# Shaping a minibinder against an HMA domain-containing protein

A tryptophan at the tip of a proline-rich tail is the most distinctive residue of this site on an HMA domain-containing protein from Bacteroidota. Beside the tail lie several β-strands and an acidic loop.

Target sequence: MISIFKTNIQTGVELNKIAQHLNNLLSGATWSVDLTDSDKILRIDSSVDKIGDAVSLLTRYGFNCENLQNFYAPPVW

Starting binder, 93 residues: SKVDRVIARLRKVKEREGIPEDVFQEAVKIFKEQVAEERKKGRKLSLRLLAYGLWNAMEFLYEEAKKGISPKNPEERKKARKMLRRLLRLPNQ

In silico complex, binder last:
Amino acid sequence: MISIFKTNIQTGVELNKIAQHLNNLLSGATWSVDLTDSDKILRIDSSVDKIGDAVSLLTRYGFNCENLQNFYAPPVW
Amino acid sequence: SKVDRVIARLRKVKEREGIPEDVFQEAVKIFKEQVAEERKKGRKLSLRLLAYGLWNAMEFLYEEAKKGISPKNPEERKKARKMLRRLLRLPNQ
């Protein structure tokens, strides 16, 4: 599952404040933040649903986090 | 090509899932257009990501078609393209 979030993380410095927490939360998954996108898109690629955990983590550190969209693997192909 | 292989394999999946041909054909069209744009930017797109792209485009248009919205509707096409752009910009491609 690939989950897309709108955030208000503005800078690499802000991202660095939470990066280790994101790495811990998303162990075994990949993630990225696109700071060049106006929506400051957080992408999470995980086999397990991490939507609630991601929203809670960003909110705890004073950031906005809105799940915009989730992409699912095709059925067996 | 990778794109052609994904289309051929996901045609079988769409038949199995009961997704209409008109929905599939519009999804393929939108998918090819967006893939071409991302490749112009130098992105290398894995088979996995391409499969995610076409599958989720089909699902989006099919859900709209169930609501009576044509898969050729310009607003829905714009939404599907934006969705694919967000998906295909993964940093680990």

All structures here are computed models, and every verdict on binding is a prediction drawn from them, not a measurement.

Initially, the binder's helix 1 rests against the target's tail, from Pro74 to Trp77. Helix 3 reaches from that tail to target Ile2 and Asp45, while helix 4 and the following loop cover the strands and the acidic loop. Each trial mutates the parent sequence, meaning the best design so far.

## Trial 1: R9E+E17Y+A27S

R9E+E17Y+A27S is predicted to improve binding. In helix 1, Glu9 and Tyr17 lie against target Trp77 and Pro75, respectively, as their predecessors do, and Ser27 in helix 2 has no lasting contact. Aromatic rings stack well on proline, but no single mutation can be credited. All three enter the parent sequence.

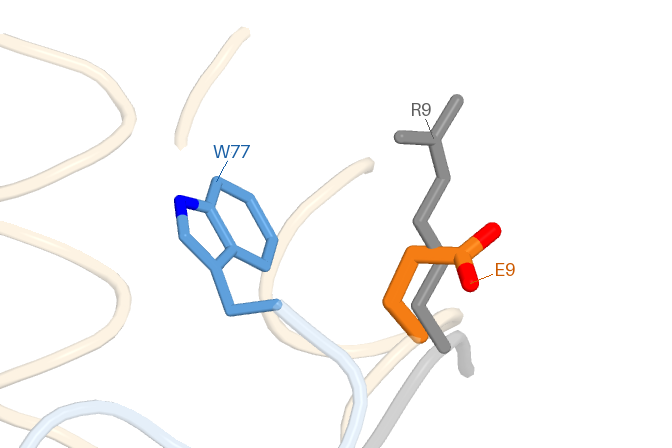
R9E beside target Trp77, with the old side chain in gray, the new one in orange and the target in blue. In every panel, a dashed line is a polar contact in that particular model; the description keeps to bonds found in a majority of the models.

## Trial 2: E9I+R48Y+Y52R

Given E9I+R48Y+Y52R, the variant is expected to bind less well than the parent sequence. In helix 3, Tyr52 touches target Met1, Ile2, Phe71, Tyr72 and Ala73, whereas Arg52 reaches only Ala73, suggesting that a flexible charge suits this largely nonpolar patch poorly. Tyr48 trades a salt bridge to target Asp45 for a hydrogen bond and packing. Ile9 still meets the tail.

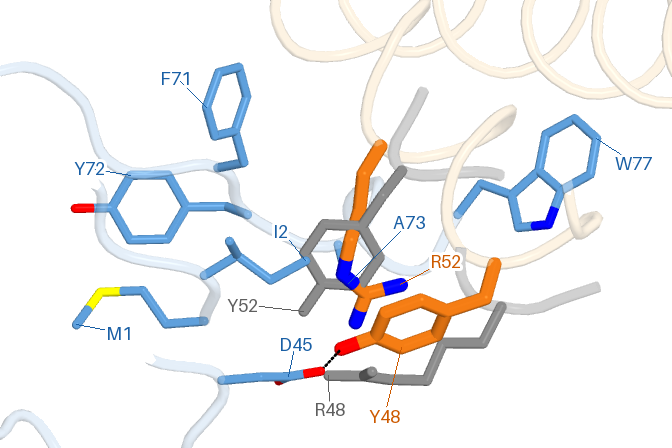
Y52R and R48Y near target Ile2, Asp45, Phe71 and Ala73.

## Trial 3: R48P+Y52L+R86W

With R48P+Y52L+R86W installed, the binder is predicted to be far inferior. Pro48 loses the salt bridge to target Asp45 and may disturb helix 3, while Leu52 retains only target Ala73. In helix 4, Trp86 packs more widely than arginine but cannot pair with the charges of target Asp37 and Asp39.

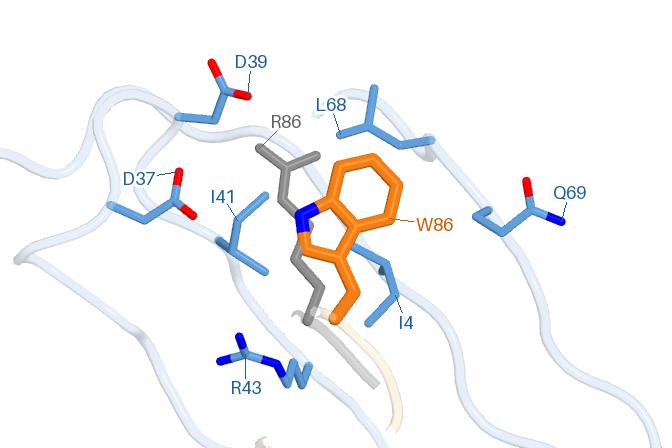
R86W among target Ile4, Asp37, Asp39 and Ile41.

## Trial 4: E9R+E59K+L90F

Predicted affinity following E9R+E59K+L90F turns out higher. Leu90, in the binder's last loop, only grazes target Arg43, but Phe90 spreads across target Ile2, Trp31, Ser32, Arg43, Ile44 and Asp45. Arg9 keeps target Trp77, and Lys59 brushes target Tyr72. A flat ring covering the strands is a plausible explanation, though it is not tested alone. All three mutations are carried forward.

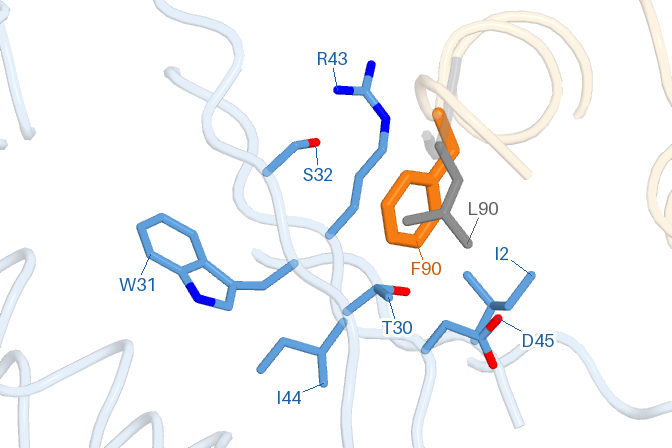
L90F with target Ile2, Trp31, Ser32 and Arg43.

## Trial 5: R16L+A51W+F90Y

In the modelled complex, R16L+A51W+F90Y is a strongly affinity-reducing change. Tyr90 gives up most of phenylalanine's contacts and hydrogen-bonds to target Asp34, perhaps because its hydroxyl needs a polar partner. Leu16 loses a hydrogen bond to the backbone of target Val76. Where the small Ala51 fits against target Pro74 and Trp77, tryptophan hardly touches the proline.

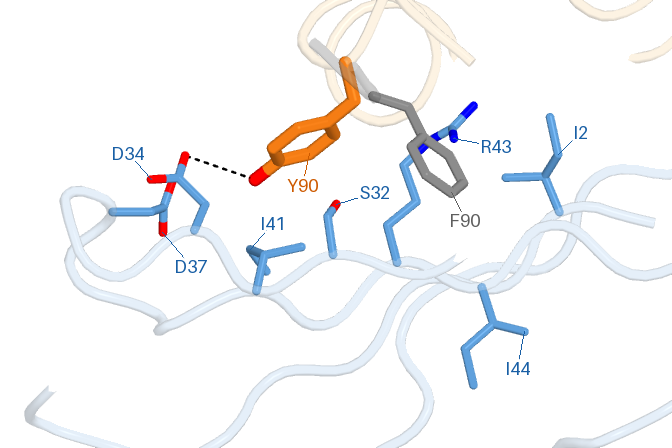
F90Y near target Ile2, Asp34, Ile41 and Arg43.

## Trial 6: R9I+P91H

R9I+P91H is predicted to impair binding. Ile9 loses the contact that the longer arginine makes with target Trp77, and His91 only skims target Ser32, where proline sits closely. Binder Arg86 also loses both salt bridges, so part of the cost may be indirect.

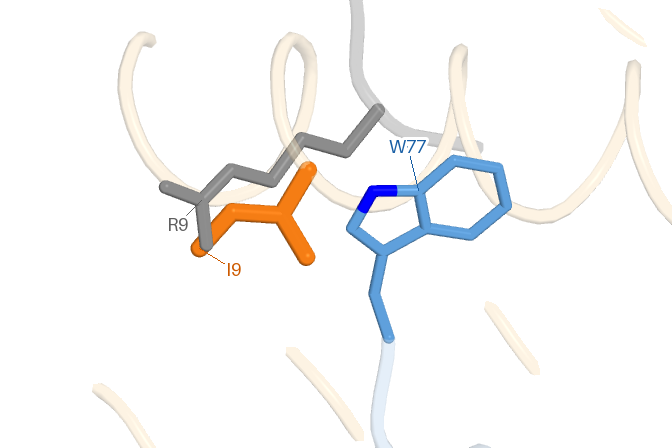
R9I beside target Trp77.

## Trial 7: Y52A+N56R+R86K

Given Y52A+N56R+R86K, binding is expected to fall far short of the parent sequence. Ala52 keeps only traces of tyrosine's broad packing, and Arg56 loses asparagine's hydrogen bond to the backbone of target Tyr72. Lys86 preserves the salt bridges to target Asp37 and Asp39, which makes the helix 3 mutations the likelier causes.

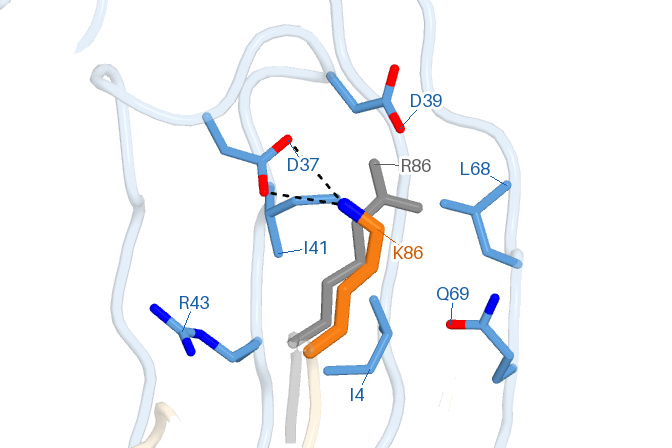
R86K with target Asp37, Asp39, Ile41 and Arg43.

## Trial 8: Y17I+F90Q

With Y17I+F90Q installed, the binder is expected to prove inferior. Ile17 leaves target Pro75, and Gln90 finds no stable contact on the strands, consistent with a flexible amide being a poor substitute for a nonpolar ring. The salt bridges of binder Arg86 disappear too.

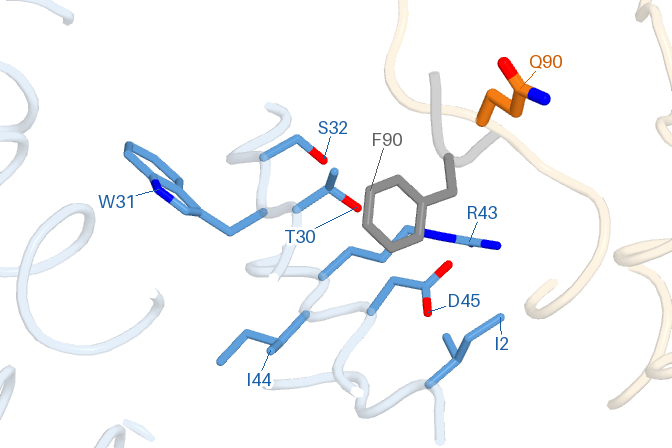
F90Q near target Ile2, Trp31, Ser32 and Arg43.

## Trial 9: Y17E+I30V+E63N

Computed affinity following Y17E+I30V+E63N is about unchanged. Glu17 makes only glancing contact with target Pro75, and binder positions 30 and 63 remain outside the interface. The packing of Tyr17 therefore seems dispensable, although the parent sequence stays as it is.

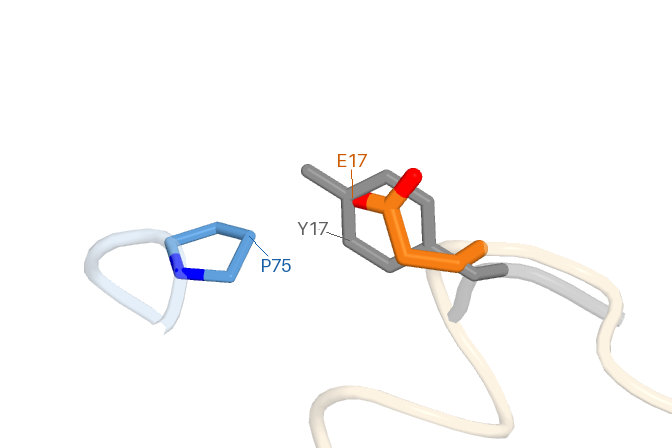
Y17E beside target Pro75.

## Trial 10: R9F+L87W+F90Y

R9F+L87W+F90Y is predicted to be a sharply affinity-reducing change. The binder cannot be placed on the target with confidence, so there are no new contacts to interpret. In the parent sequence, Leu87 of helix 4 lies against target Ile2 and Phe71, where tryptophan might be too bulky.

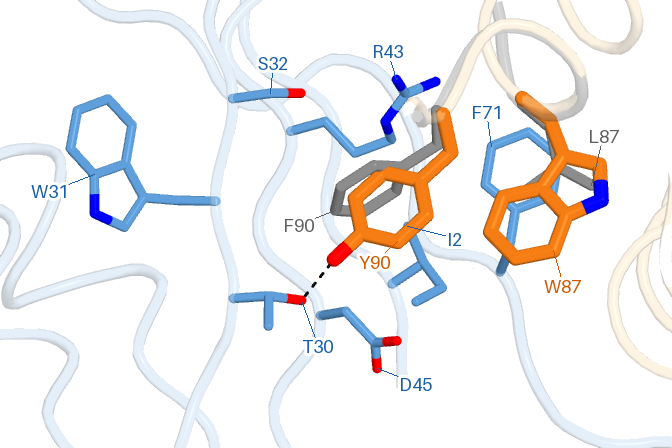
F90Y and L87W with target Ile2, Ser32, Arg43 and Phe71.

## Trial 11: A51I+R89A+P91D

A51I+R89A+P91D is predicted to impair binding severely. Ile51 keeps target Pro74 but loses Trp77, again hinting that this position prefers a small residue. Asp91 lets go of target Ser32, and removing proline may loosen the binder's loop. Ala89, like the arginine it replaces, scarcely meets target Arg43.

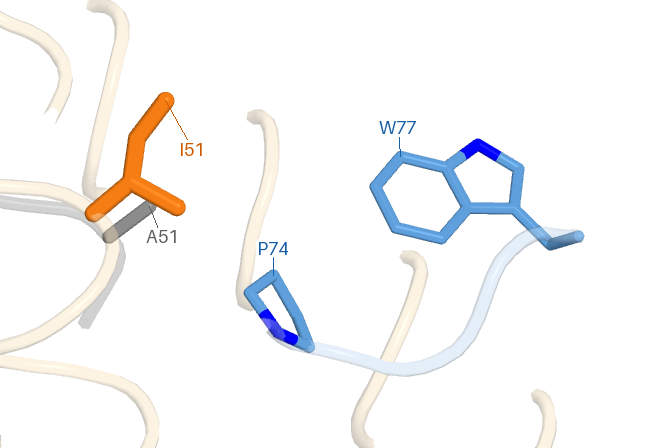
A51I beside target Pro74 and Trp77.

## Trial 12: L49M+Y52H+M83D

Given L49M+Y52H+M83D, the variant is expected to bind far less well than the parent sequence. Met49 gains packing on target Ile2, but the smaller ring of His52 loses target Phe71 and Pro74. Asp83 hydrogen-bonds to target Gln69 while putting a charge against Phe71, which is probably costly. Binder Phe90 also sheds some contacts.

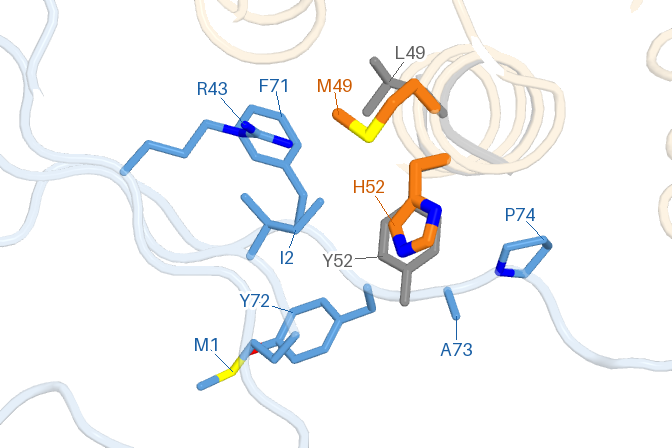
Y52H and L49M near target Ile2, Phe71, Tyr72 and Pro74.

## Trial 13: M83I+F90P

With M83I+F90P installed, the modelled binder proves far inferior. Pro90 replaces none of the ring's contacts, and neighbouring Pro91 comes away from target Ser32, possibly because consecutive prolines redirect the loop. In helix 4, Ile83 holds target Phe71 but lacks methionine's reach to Gln69.

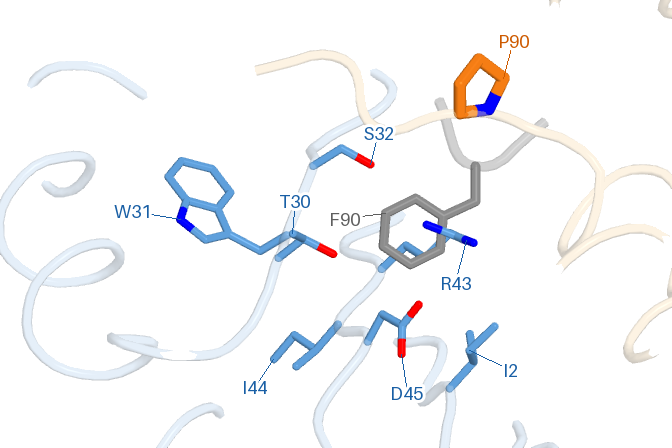
F90P near target Ile2, Trp31, Ser32 and Arg43.

## Trial 14: L10I+L87F

Predicted affinity following L10I+L87F turns out much lower. In helix 1, position 10 switches from target Trp77 to Pro74, while Phe87 touches target Ile2 and Phe71 just as leucine does. These contacts do not explain so large a loss.

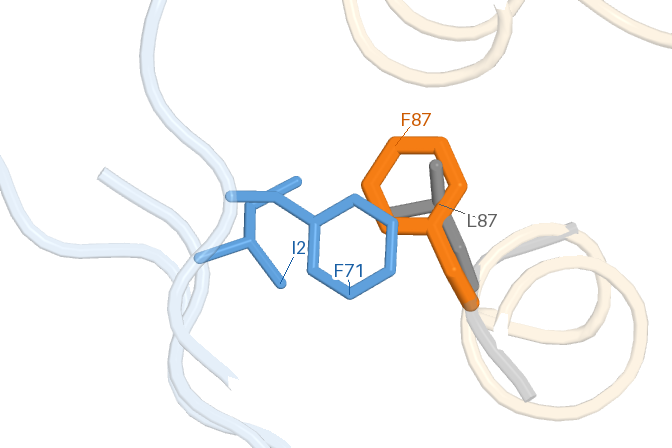
L87F against target Ile2 and Phe71.

## Trial 15: R16E+R86Y+F90P

For the modelled complex, R16E+R86Y+F90P greatly reduces affinity. Glu16 loses the hydrogen bond to target Val76, Pro90 leaves the strands, and Tyr86 lies on target Ile4 and Ile41 with no charge to offer the acidic loop. Three regions lose contacts together, so their shares cannot be separated.

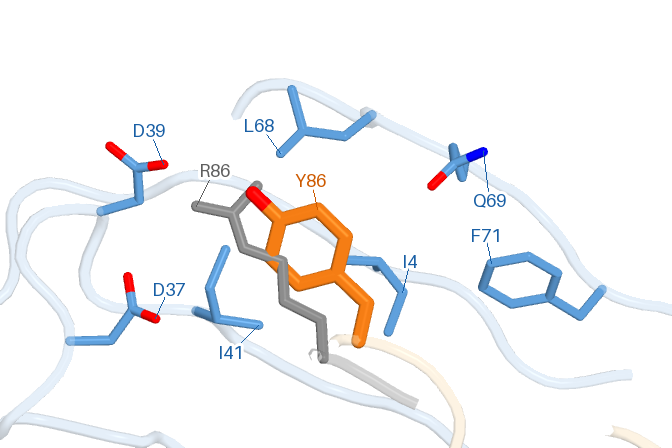
R86Y among target Ile4, Asp37, Asp39 and Ile41.

## Trial 16: R9V+L87F

R9V+L87F is expected to weaken binding greatly. Val9 still meets target Trp77, and Phe87 still meets target Ile2 and Phe71, so the contacts again reveal little. However, L87F now accompanies large losses with different partner mutations, suggesting that leucine's size and shape fit better here.

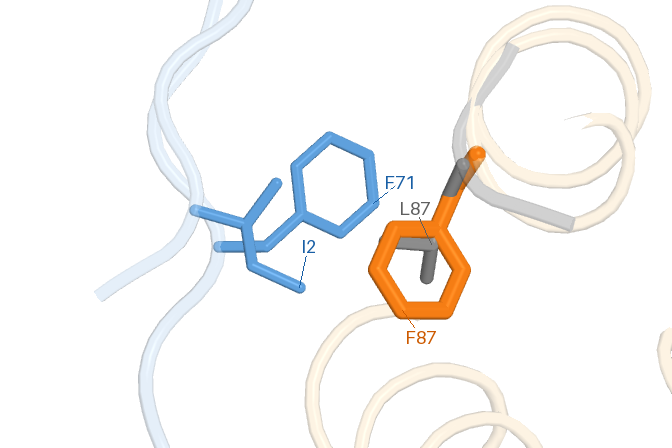
L87F beside target Ile2 and Phe71.

## Trial 17: Y17R+L87N+F90L

Given Y17R+L87N+F90L, predicted binding falls far below that of the parent sequence. Arg17 keeps target Pro75. Polar Asn87 gains a backbone hydrogen bond to target Arg43 but loses Ile2, and Leu90 merely brushes target Ser32. Reduced nonpolar coverage of the strands is the likely cost.

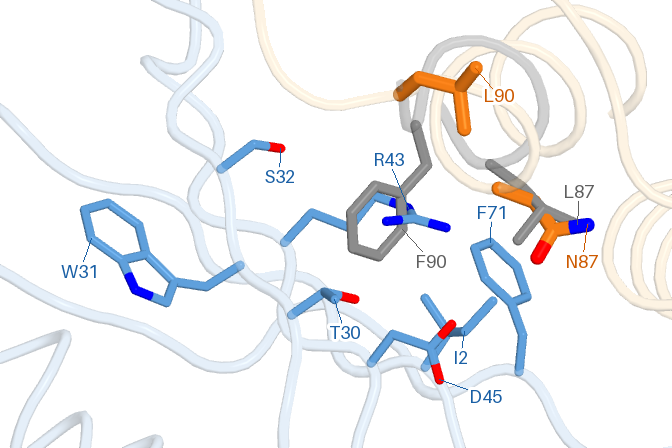
F90L and L87N near target Ile2, Ser32, Arg43 and Phe71.

## Trial 18: Y17E+A57R

With Y17E+A57R installed, the binder is predicted to be superior. Glu17 only grazes target Pro75, and Arg57 in helix 3 has no lasting target contact, so neither explains the gain directly. Elsewhere, binder Asn56 adds packing on target Tyr72, and binder Met83 on target Ile4, which may reflect a small shift of the helices. Both mutations are kept.

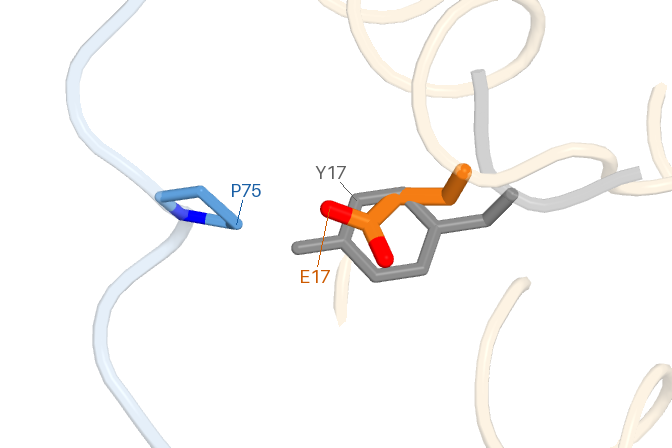
Y17E next to target Pro75.

## The final design

The variant from trial 18 is the best overall, with a confidently modelled interface and far better predicted binding than the start. It carries A27S+A57R+E59K+L90F, positions 9 and 17 having returned to their original residues.

Final sequence: SKVDRVIARLRKVKEREGIPEDVFQESVKIFKEQVAEERKKGRKLSLRLLAYGLWNRMKFLYEEAKKGISPKNPEERKKARKMLRRLLRFPNQ

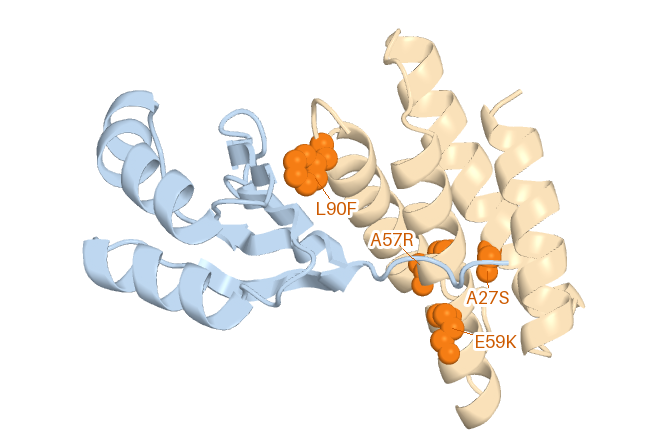
The final complex, with the target in pale blue, the binder in pale orange and side chains that differ from the start as orange spheres.

## What this target wants from a binder

Because every trial combines mutations, preferences at single positions are inferences. The predictions favor nonpolar coverage around target Ile2 and Phe71, supplied by binder Tyr52 spanning strands and tail, Phe90 lying across the strands, and the aliphatic Met83 and Leu87.

Around this core, they favor a positive charge at binder position 86 for target Asp37 and Asp39, Arg48 for target Asp45, and Asn56 for the backbone of target Tyr72. Binder Val13, Arg16 and Trp55 hold the tail, and Pro91 rests on target Ser32.

The predictions disfavor variants that enlarge binder Ala51, replace Tyr52, put an acid at 83, remove the charge at 86, or make 87 aromatic or polar. At position 90 they favor phenylalanine over every alternative tried, even tyrosine.